The target is 6-phosphogluconolactonase from Ferrovum: MQTFLWKDHGRVYLYPDSESLALGATEHLVQILRRGLAQAPRFHWVLAGGKTPAACYRQMAREVLDWQRLDLSLGDERCLPVDHPERNDTLIRNTLLQAEGPRSARFEPMRAEWGAEVGSAHHAQVLETLGGIDLVLLGMGEDGHTASLFPGHASLLSQAPVVPEYSAPKPPPERISLGLTLLQQARRRVFLVTGGSKRAILQALDQGQRFPVGQVGAGDWFVDQDAWFETQ

The starting binder is a nanobody (VHH) of 120 residues: QVQLQESGGGSVQAGGSLRLSCVASGSTSSIEVYDWYRQAPGKQRELVAGIASTGLTGYGDFVKGRFTISRDNAKNTVYLQMDSLKPEDTAVYYCAATDRRRRLGTPDYWGHGTQVTVSS

The predicted pose of the binder on its target:
Amino acid sequence: MQTFLWKDHGRVYLYPDSESLALGATEHLVQILRRGLAQAPRFHWVLAGGKTPAACYRQMAREVLDWQRLDLSLGDERCLPVDHPERNDTLIRNTLLQAEGPRSARFEPMRAEWGAEVGSAHHAQVLETLGGIDLVLLGMGEDGHTASLFPGHASLLSQAPVVPEYSAPKPPPERISLGLTLLQQARRRVFLVTGGSKRAILQALDQGQRFPVGQVGAGDWFVDQDAWFETQ
Amino acid sequence: QVQLQESGGGSVQAGGSLRLSCVASGSTSSIEVYDWYRQAPGKQRELVAGIASTGLTGYGDFVKGRFTISRDNAKNTVYLQMDSLKPEDTAVYYCAATDRRRRLGTPDYWGHGTQVTVSS
């Protein structure tokens, strides 16, 4: 593992492969959670879907933490029926929440089965009952999107805390996402980025091109060598 | 700790109407959302409608304006008005409730269901 500052994007933690990245990211996330809980009675953690976050959740599920003091929510959701295997909340239930400790946390999924418009409105109301975002875990798409905020889409112009998306480039087209402004307000952002298909976007970010994943603000970048555009 | 009892099911001809009721009892003050789900034989359970404690409502795509969810807080009762019924609406209808204090974000309490049968 190598670490360095990356211009205005934050700190990079570079790993040889996705397996070692998942182990290192797990350790880092656990430390953030423990430090946050030492300073406040509750901690609001926004979770992501995807294979790399899933690997972290399986490992973290075994960690001894004050899980009952965690408020868990999602950065985005697919507008699919409840329990659909492609929903992000399904992934969380099948990984993190398989263990007894994490099941004591407050988990607030998005009501994406109500559709993007109504589901977004409802989740904004739910967020009012939670503290501000202490930690958001994010991925990055091959187009530079994060959560379900896509380049060139009208949702990037909204200041609403939760936004509907109707035209995601990969199925399903209908999504609910945390808005750009809310993600910018998170106290900590952690990005998990793996695989060679992400290399071009990371290089474009380095060259100053603008993408939603850059627009949310600086954070801690966990990157494997396949994704990183410079050979180390 | 919360009990849900459905009523109002029965048999109707296509094009007819039914009104389902769900009476909630017990420790209901922390219920965030009431939902109606349905399940036809051999099919997965699917969302029909939901209503949040704030009054916000959501509907499954197949509803297409034919059903209306409402609640009477004084009676702890949730209603599903079903109009323009089709044979495809034949199913067992379940009332469900999600408690703000629970952890998994799926309904925490389920009623026993009420049968709706729509004949052509």

The site centres on the target's loop residue R111 and its helical residues E113, W114, V118, A121, H122 and Q125, with a flanking patch around R93 and L97. Residues are numbered sequentially along each chain, not by an antibody scheme.

At the start, the binder's V33 in CDR1 rests against target R111 and W114, while binder D35 forms a salt bridge with R111. In CDR2, T54 hydrogen-bonds to target Q125 and L56 lies against target A121 and H122. Framework L47 meets target E113. In CDR3, T98 hydrogen-bonds to target R111, L104 reaches the flanking patch, and the binder's R103 runs along the stretch from the target's own R103 to F107.

All structures and binding effects described here come from computation rather than measurement. Each round makes one or two swaps in the incumbent, the best design so far.

## Round 1: positions 32 and 57

Swapping E to D at position 32 and T to S at position 57 raises predicted affinity. Binder E32 grazes target H122 and V126, whereas D32 grazes only H122. Position 57 brushes target V118 before and after. Both swaps trim a peripheral side chain while keeping its chemical character, and these faint contacts do not explain the gain. The pair is carried forward.

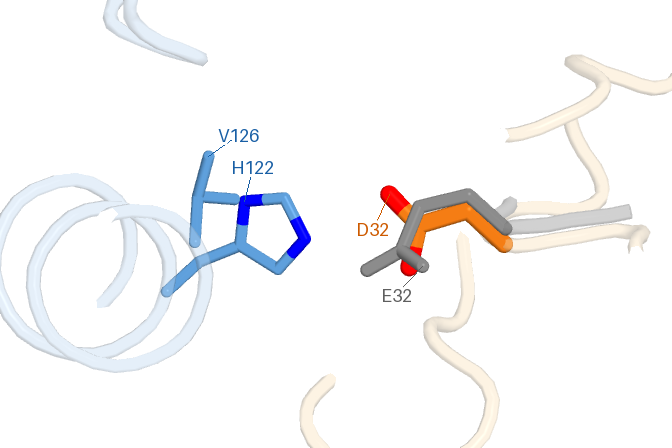
E to D at position 32, with the old side chain in gray, the new one in orange, and target H122 and V126 in blue. The close-ups each come from a single predicted structure, whose polar contacts are dashed; a bond that most other predictions lack is treated as absent in the text.

## Round 2: position 50

Applied to the incumbent, G to N at position 50 is predicted to be highly detrimental to binding. The CDR2 glycine lies just within reach of target W114, and the variant cannot be placed on the target with confidence. There may be too little room beside the indole ring for a polar amide. The incumbent stands.

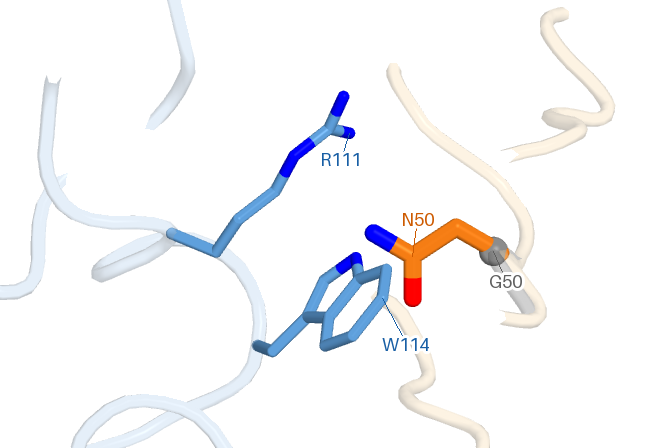
G to N at position 50, with the variant laid onto the earlier design's pose beside target R111 and W114.

## Round 3: position 103

The computed effect of R to Y at position 103 is strongly unfavorable. The binder's arginine hydrogen-bonds to the backbone of target S104 and lies along S104, A105 and R106. Tyrosine retains only the contact with R106. A rigid ring probably follows this stretch less well than a long, flexible, positively charged side chain. Arginine stays.

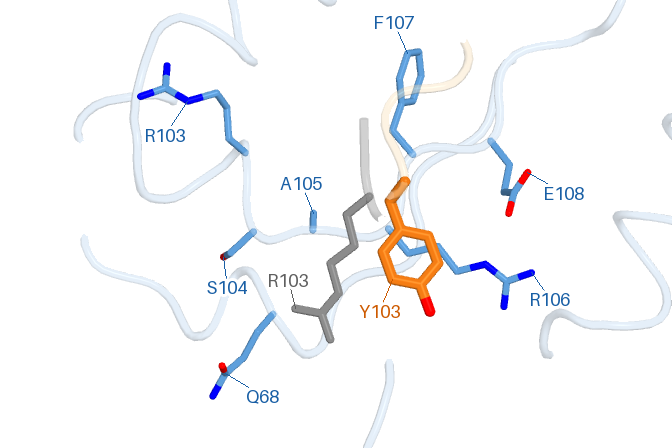
R to Y at binder position 103, shown with target Q68 and the target stretch from R103 to E108.

## Round 4: positions 51 and 54

The prediction for I to V at position 51 with T to N at position 54 is a loss of binding. Either residue at 51 only skims target W114. The clearer change is at 54, where threonine sits against target Q125 and hydrogen-bonds to it, while asparagine hardly reaches it. That lost bond is a plausible cause, although the swaps are not tested separately. Neither is kept.

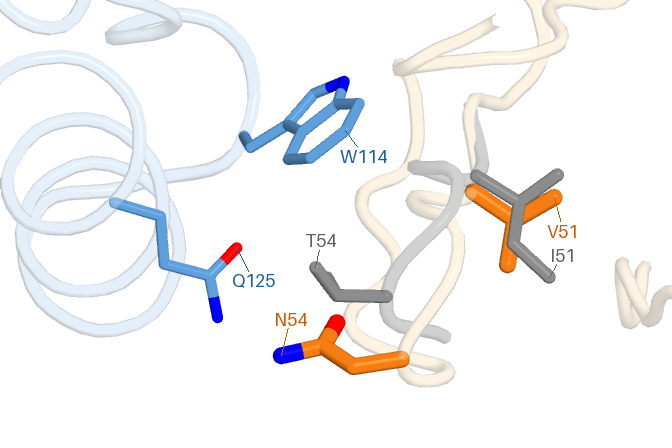
T to N at position 54 and I to V at position 51, with target W114 and Q125.

## Round 5: positions 59 and 104

In this binder, Y to T at position 59 with L to R at position 104 reduces modelled binding. Position 59 remains in marginal contact with target E113. In the incumbent's model, L104 only brushes target R93 and F107. R104 makes a backbone hydrogen bond to R93, but its binder neighbor R103 loses the bond to target S104. Added positive charge near target R93 may be unwelcome, though the missing tyrosine could also matter. Both swaps are dropped.

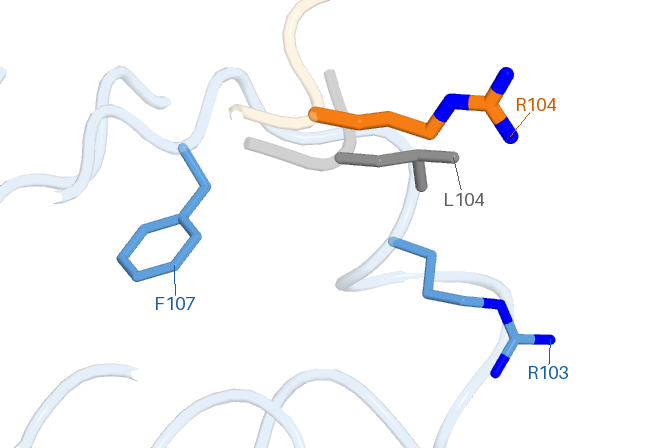
L to R at position 104, with the target's R103 and F107.

## Round 6: positions 33 and 51

With V to H at position 33 and I to D at position 51, the binder is expected to bind far less strongly. V33 normally nestles against target R111 and W114, and I51 lies at the edge of W114. The variant has no reliable bound arrangement. Histidine may crowd the centre of the site, and aspartate puts a charge where nanobodies usually bury a hydrophobic side chain. The incumbent is unchanged.

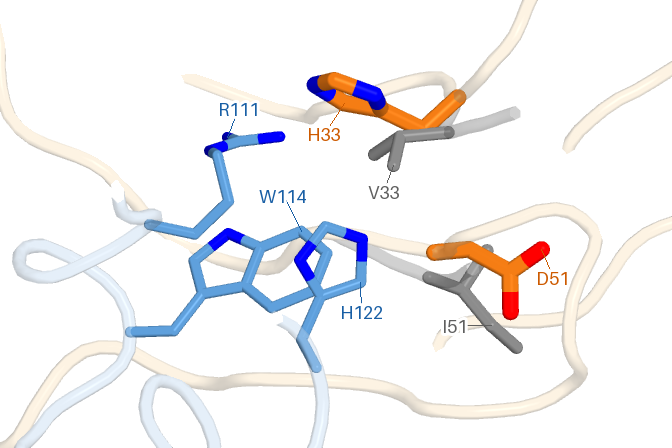
V to H at position 33 and I to D at position 51, with target R111, W114 and H122.

## Round 7: positions 58 and 98

Swapping G to L at position 58 and T to V at position 98 sharply lowers predicted affinity. In the incumbent, G58 lightly touches target W114 and T98 hydrogen-bonds to target R111. The variant's placement is too uncertain to show new contacts. Valine lacks the hydroxyl that threonine offers to arginine, and leucine may be too bulky beside the tryptophan. Either could account for the loss, and neither is kept.

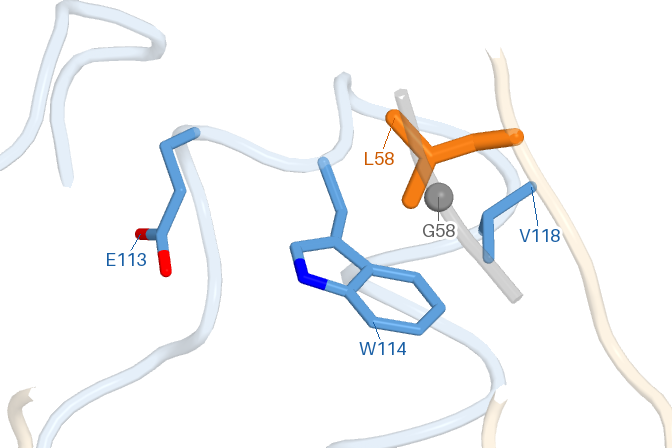
G to L at position 58, with target E113, W114 and V118.

## Round 8: position 58

Applied alone, G to A at position 58 is predicted to be highly beneficial for binding. Where glycine scarcely meets target W114, alanine fits against both W114 and V118. Elsewhere, binder D35 gains a hydrogen bond to W114 and binder T106 settles against target V82, while binder R103 gives up its bond to target S104.

The methyl group appears to fill a small hydrophobic gap and seat the binder more snugly. The previous round's loss therefore does not mean that position 58 needs glycine. This variant becomes the incumbent.

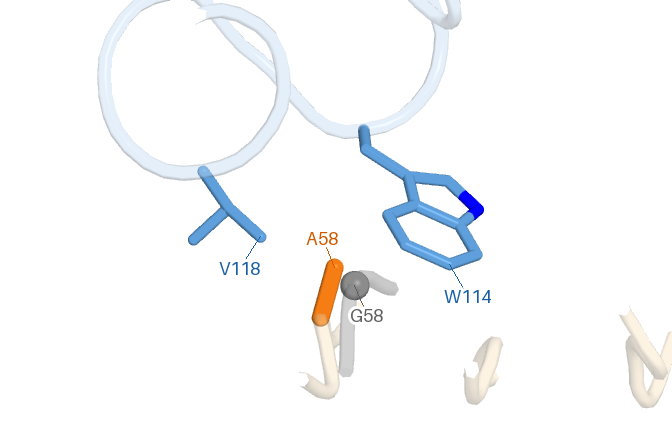
G to A at position 58, with target W114 and V118.

## Round 9: positions 33 and 35

The modelled effect of V to E at position 33 with D to G at position 35 is severely detrimental. E33 lies against target R111, forms a salt bridge with it and hydrogen-bonds to target H122, and binder L47 gains contact with target W114. However, valine's packing against W114 disappears, as do the bonds from D35 to R111 and W114. The new salt bridge seems a poor substitute for an aspartate that holds both central residues at once. The incumbent stands.

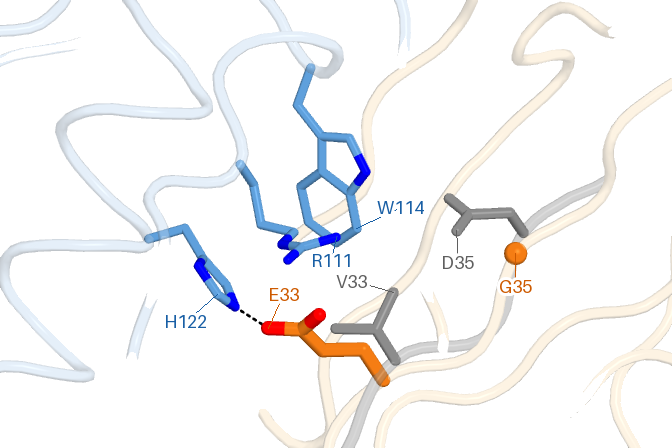
V to E at position 33 and D to G at position 35, with target R111, W114 and H122.

## Round 10: position 105

The prediction for G to S at position 105 is essentially no change in binding. A glancing contact with target P109 gives way to one with target R93, and binder T106 no longer rests on target V82. This part of CDR3 apparently accepts a small polar side chain without profiting from it. Glycine is retained.

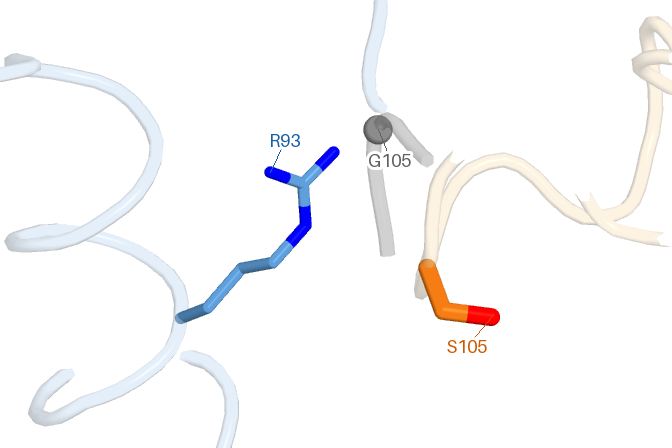
G to S at position 105 near target R93, with the old binder laid onto the new pose.

## Round 11: positions 35 and 103

In this binder, D to W at position 35 with R to W at position 103 greatly reduces predicted binding. Beforehand, D35 bonds to target R111 and W114, while binder R103 leans on target R103 and hydrogen-bonds to its backbone. No dependable model of the new complex emerges. Trading charged partners for bulky rings likely costs both polar bonds and fit, in line with earlier losses involving these positions. Both swaps are discarded.

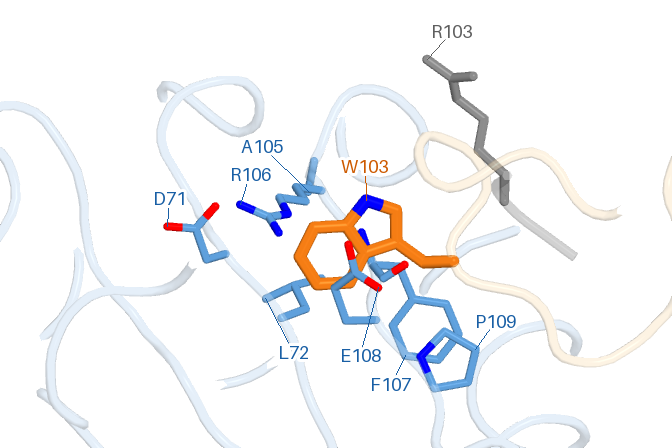
R to W at position 103, with the variant laid onto the earlier design's pose beside target D71, L72 and A105 to P109.

## Round 12: position 104

With L to T at position 104, the binder is expected to bind about as strongly as before. Threonine loses leucine's packing against target R93 but preserves the backbone hydrogen bond to it. This suggests that the leucine side chain is not essential here. With no clear gain, the incumbent keeps L104.

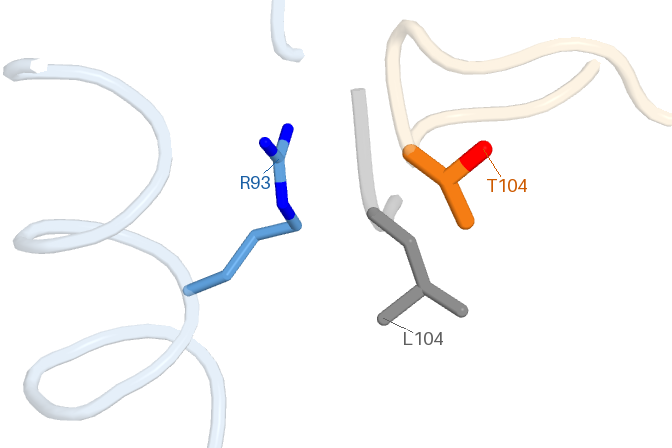
L to T at position 104, with target R93.

## Round 13: positions 33 and 98

Swapping V to P at position 33 and T to D at position 98 raises computed affinity. Proline preserves valine's close fit against target R111 and W114. T98 by now only grazes R111, whereas D98 forms a salt bridge with it. Binder L104 gains contact with target L97, and binder R103 with target P109, although this arginine also comes near the like charge of R111.

The added salt bridge is an attractive explanation, but proline may also help by stiffening CDR1, so the credit cannot be divided. Both swaps enter the incumbent.

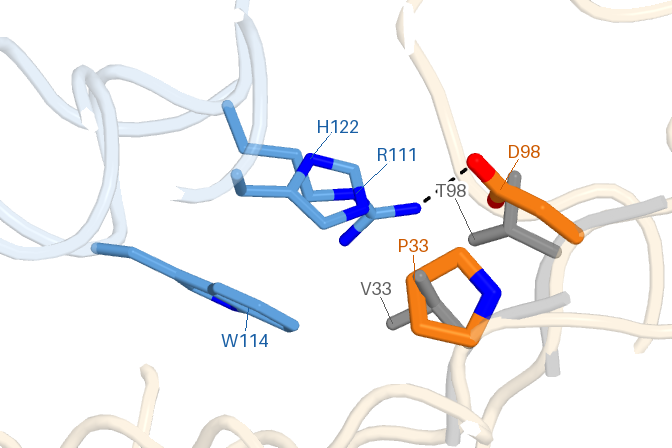
V to P at position 33 and T to D at position 98, with target R111, W114 and H122.

## Round 14: positions 104 and 105

Applied together, L to D at position 104 and G to M at position 105 are predicted to be very damaging to binding. L104 has a backbone hydrogen bond to target R93 and lies against R93 and L97, but D104 keeps only a faint touch on R93. M105 presses against R93, where glycine merely skirts target V82, D89, R93 and P109. Binder R103 also loses its contact with P109. The new charge, the added bulk or both probably displace the loop. Neither swap is kept.

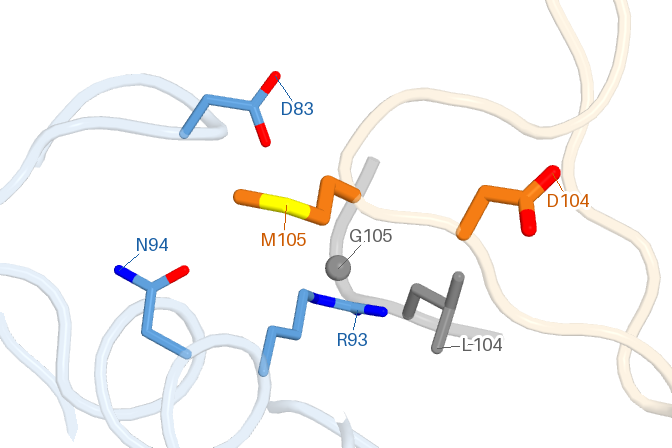
G to M at position 105 and L to D at position 104 near target D83, R93 and N94, with the old binder laid onto the new pose.

## Round 15: position 52

The predicted effect of A to Y at position 52 is strongly detrimental. Alanine sits directly against target W114, and the tyrosine variant finds no convincing position on the target. A space that suits a methyl group probably cannot hold a phenol ring. Alanine stays.

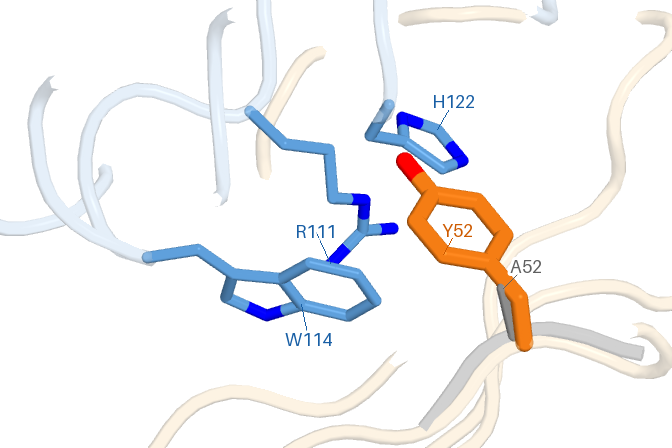
A to Y at position 52, with the variant laid onto the earlier design's pose beside target R111, W114 and H122.

## The final design

The best design overall is the incumbent from round 13: QVQLQESGGGSVQAGGSLRLSCVASGSTSSIDPYDWYRQAPGKQRELVAGIASTGLSAYGDFVKGRFTISRDNAKNTVYLQMDSLKPEDTAVYYCAADDRRRRLGTPDYWGHGTQVTVSS

It carries D32, P33, S57, A58 and D98. It is predicted to bind far better than the starting nanobody, and its interface is modelled with confidence.

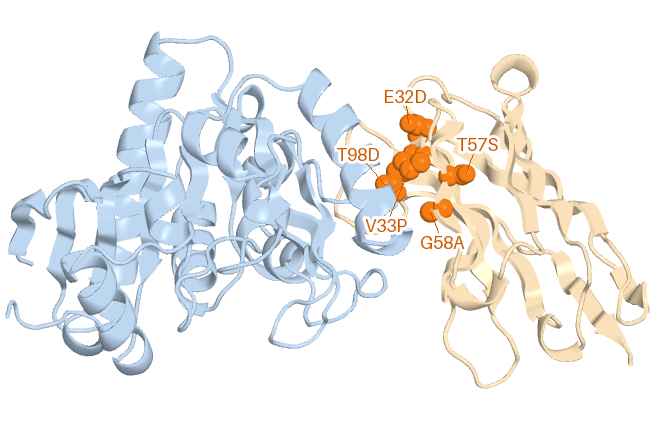
The whole final complex, with the target in pale blue, the binder in pale orange and the side chains that differ from the start as orange spheres.

## What the target wants

The predictions favor a binder organized around target R111 and W114. Acidic side chains at binder positions 35 and 98 pair with the arginine, and D35 also hydrogen-bonds to the tryptophan. A compact nonpolar residue at 33, proline or valine, fits against both. Small alanines at 52 and 58 suit the surface of W114, with A58 also reaching target V118.

Around this core, the favored design keeps T54 bonded to target Q125, L56 against target V118, A121 and H122, and L47 against target E113. In CDR3 it keeps a flexible arginine at 103, which ends in a salt bridge with target E108. An uncharged leucine or threonine at 104 and a small residue at 105 suit the flank around target R93, where T106 also rests.

The models disfavor variants that put larger side chains at 50, 52 or 58 than glycine or alanine, remove D35, place an aromatic ring at 103 or add charge at 104. Several of these cautions rest on paired swaps; those against N50, Y52 and Y103 rest on single swaps and are the firmest.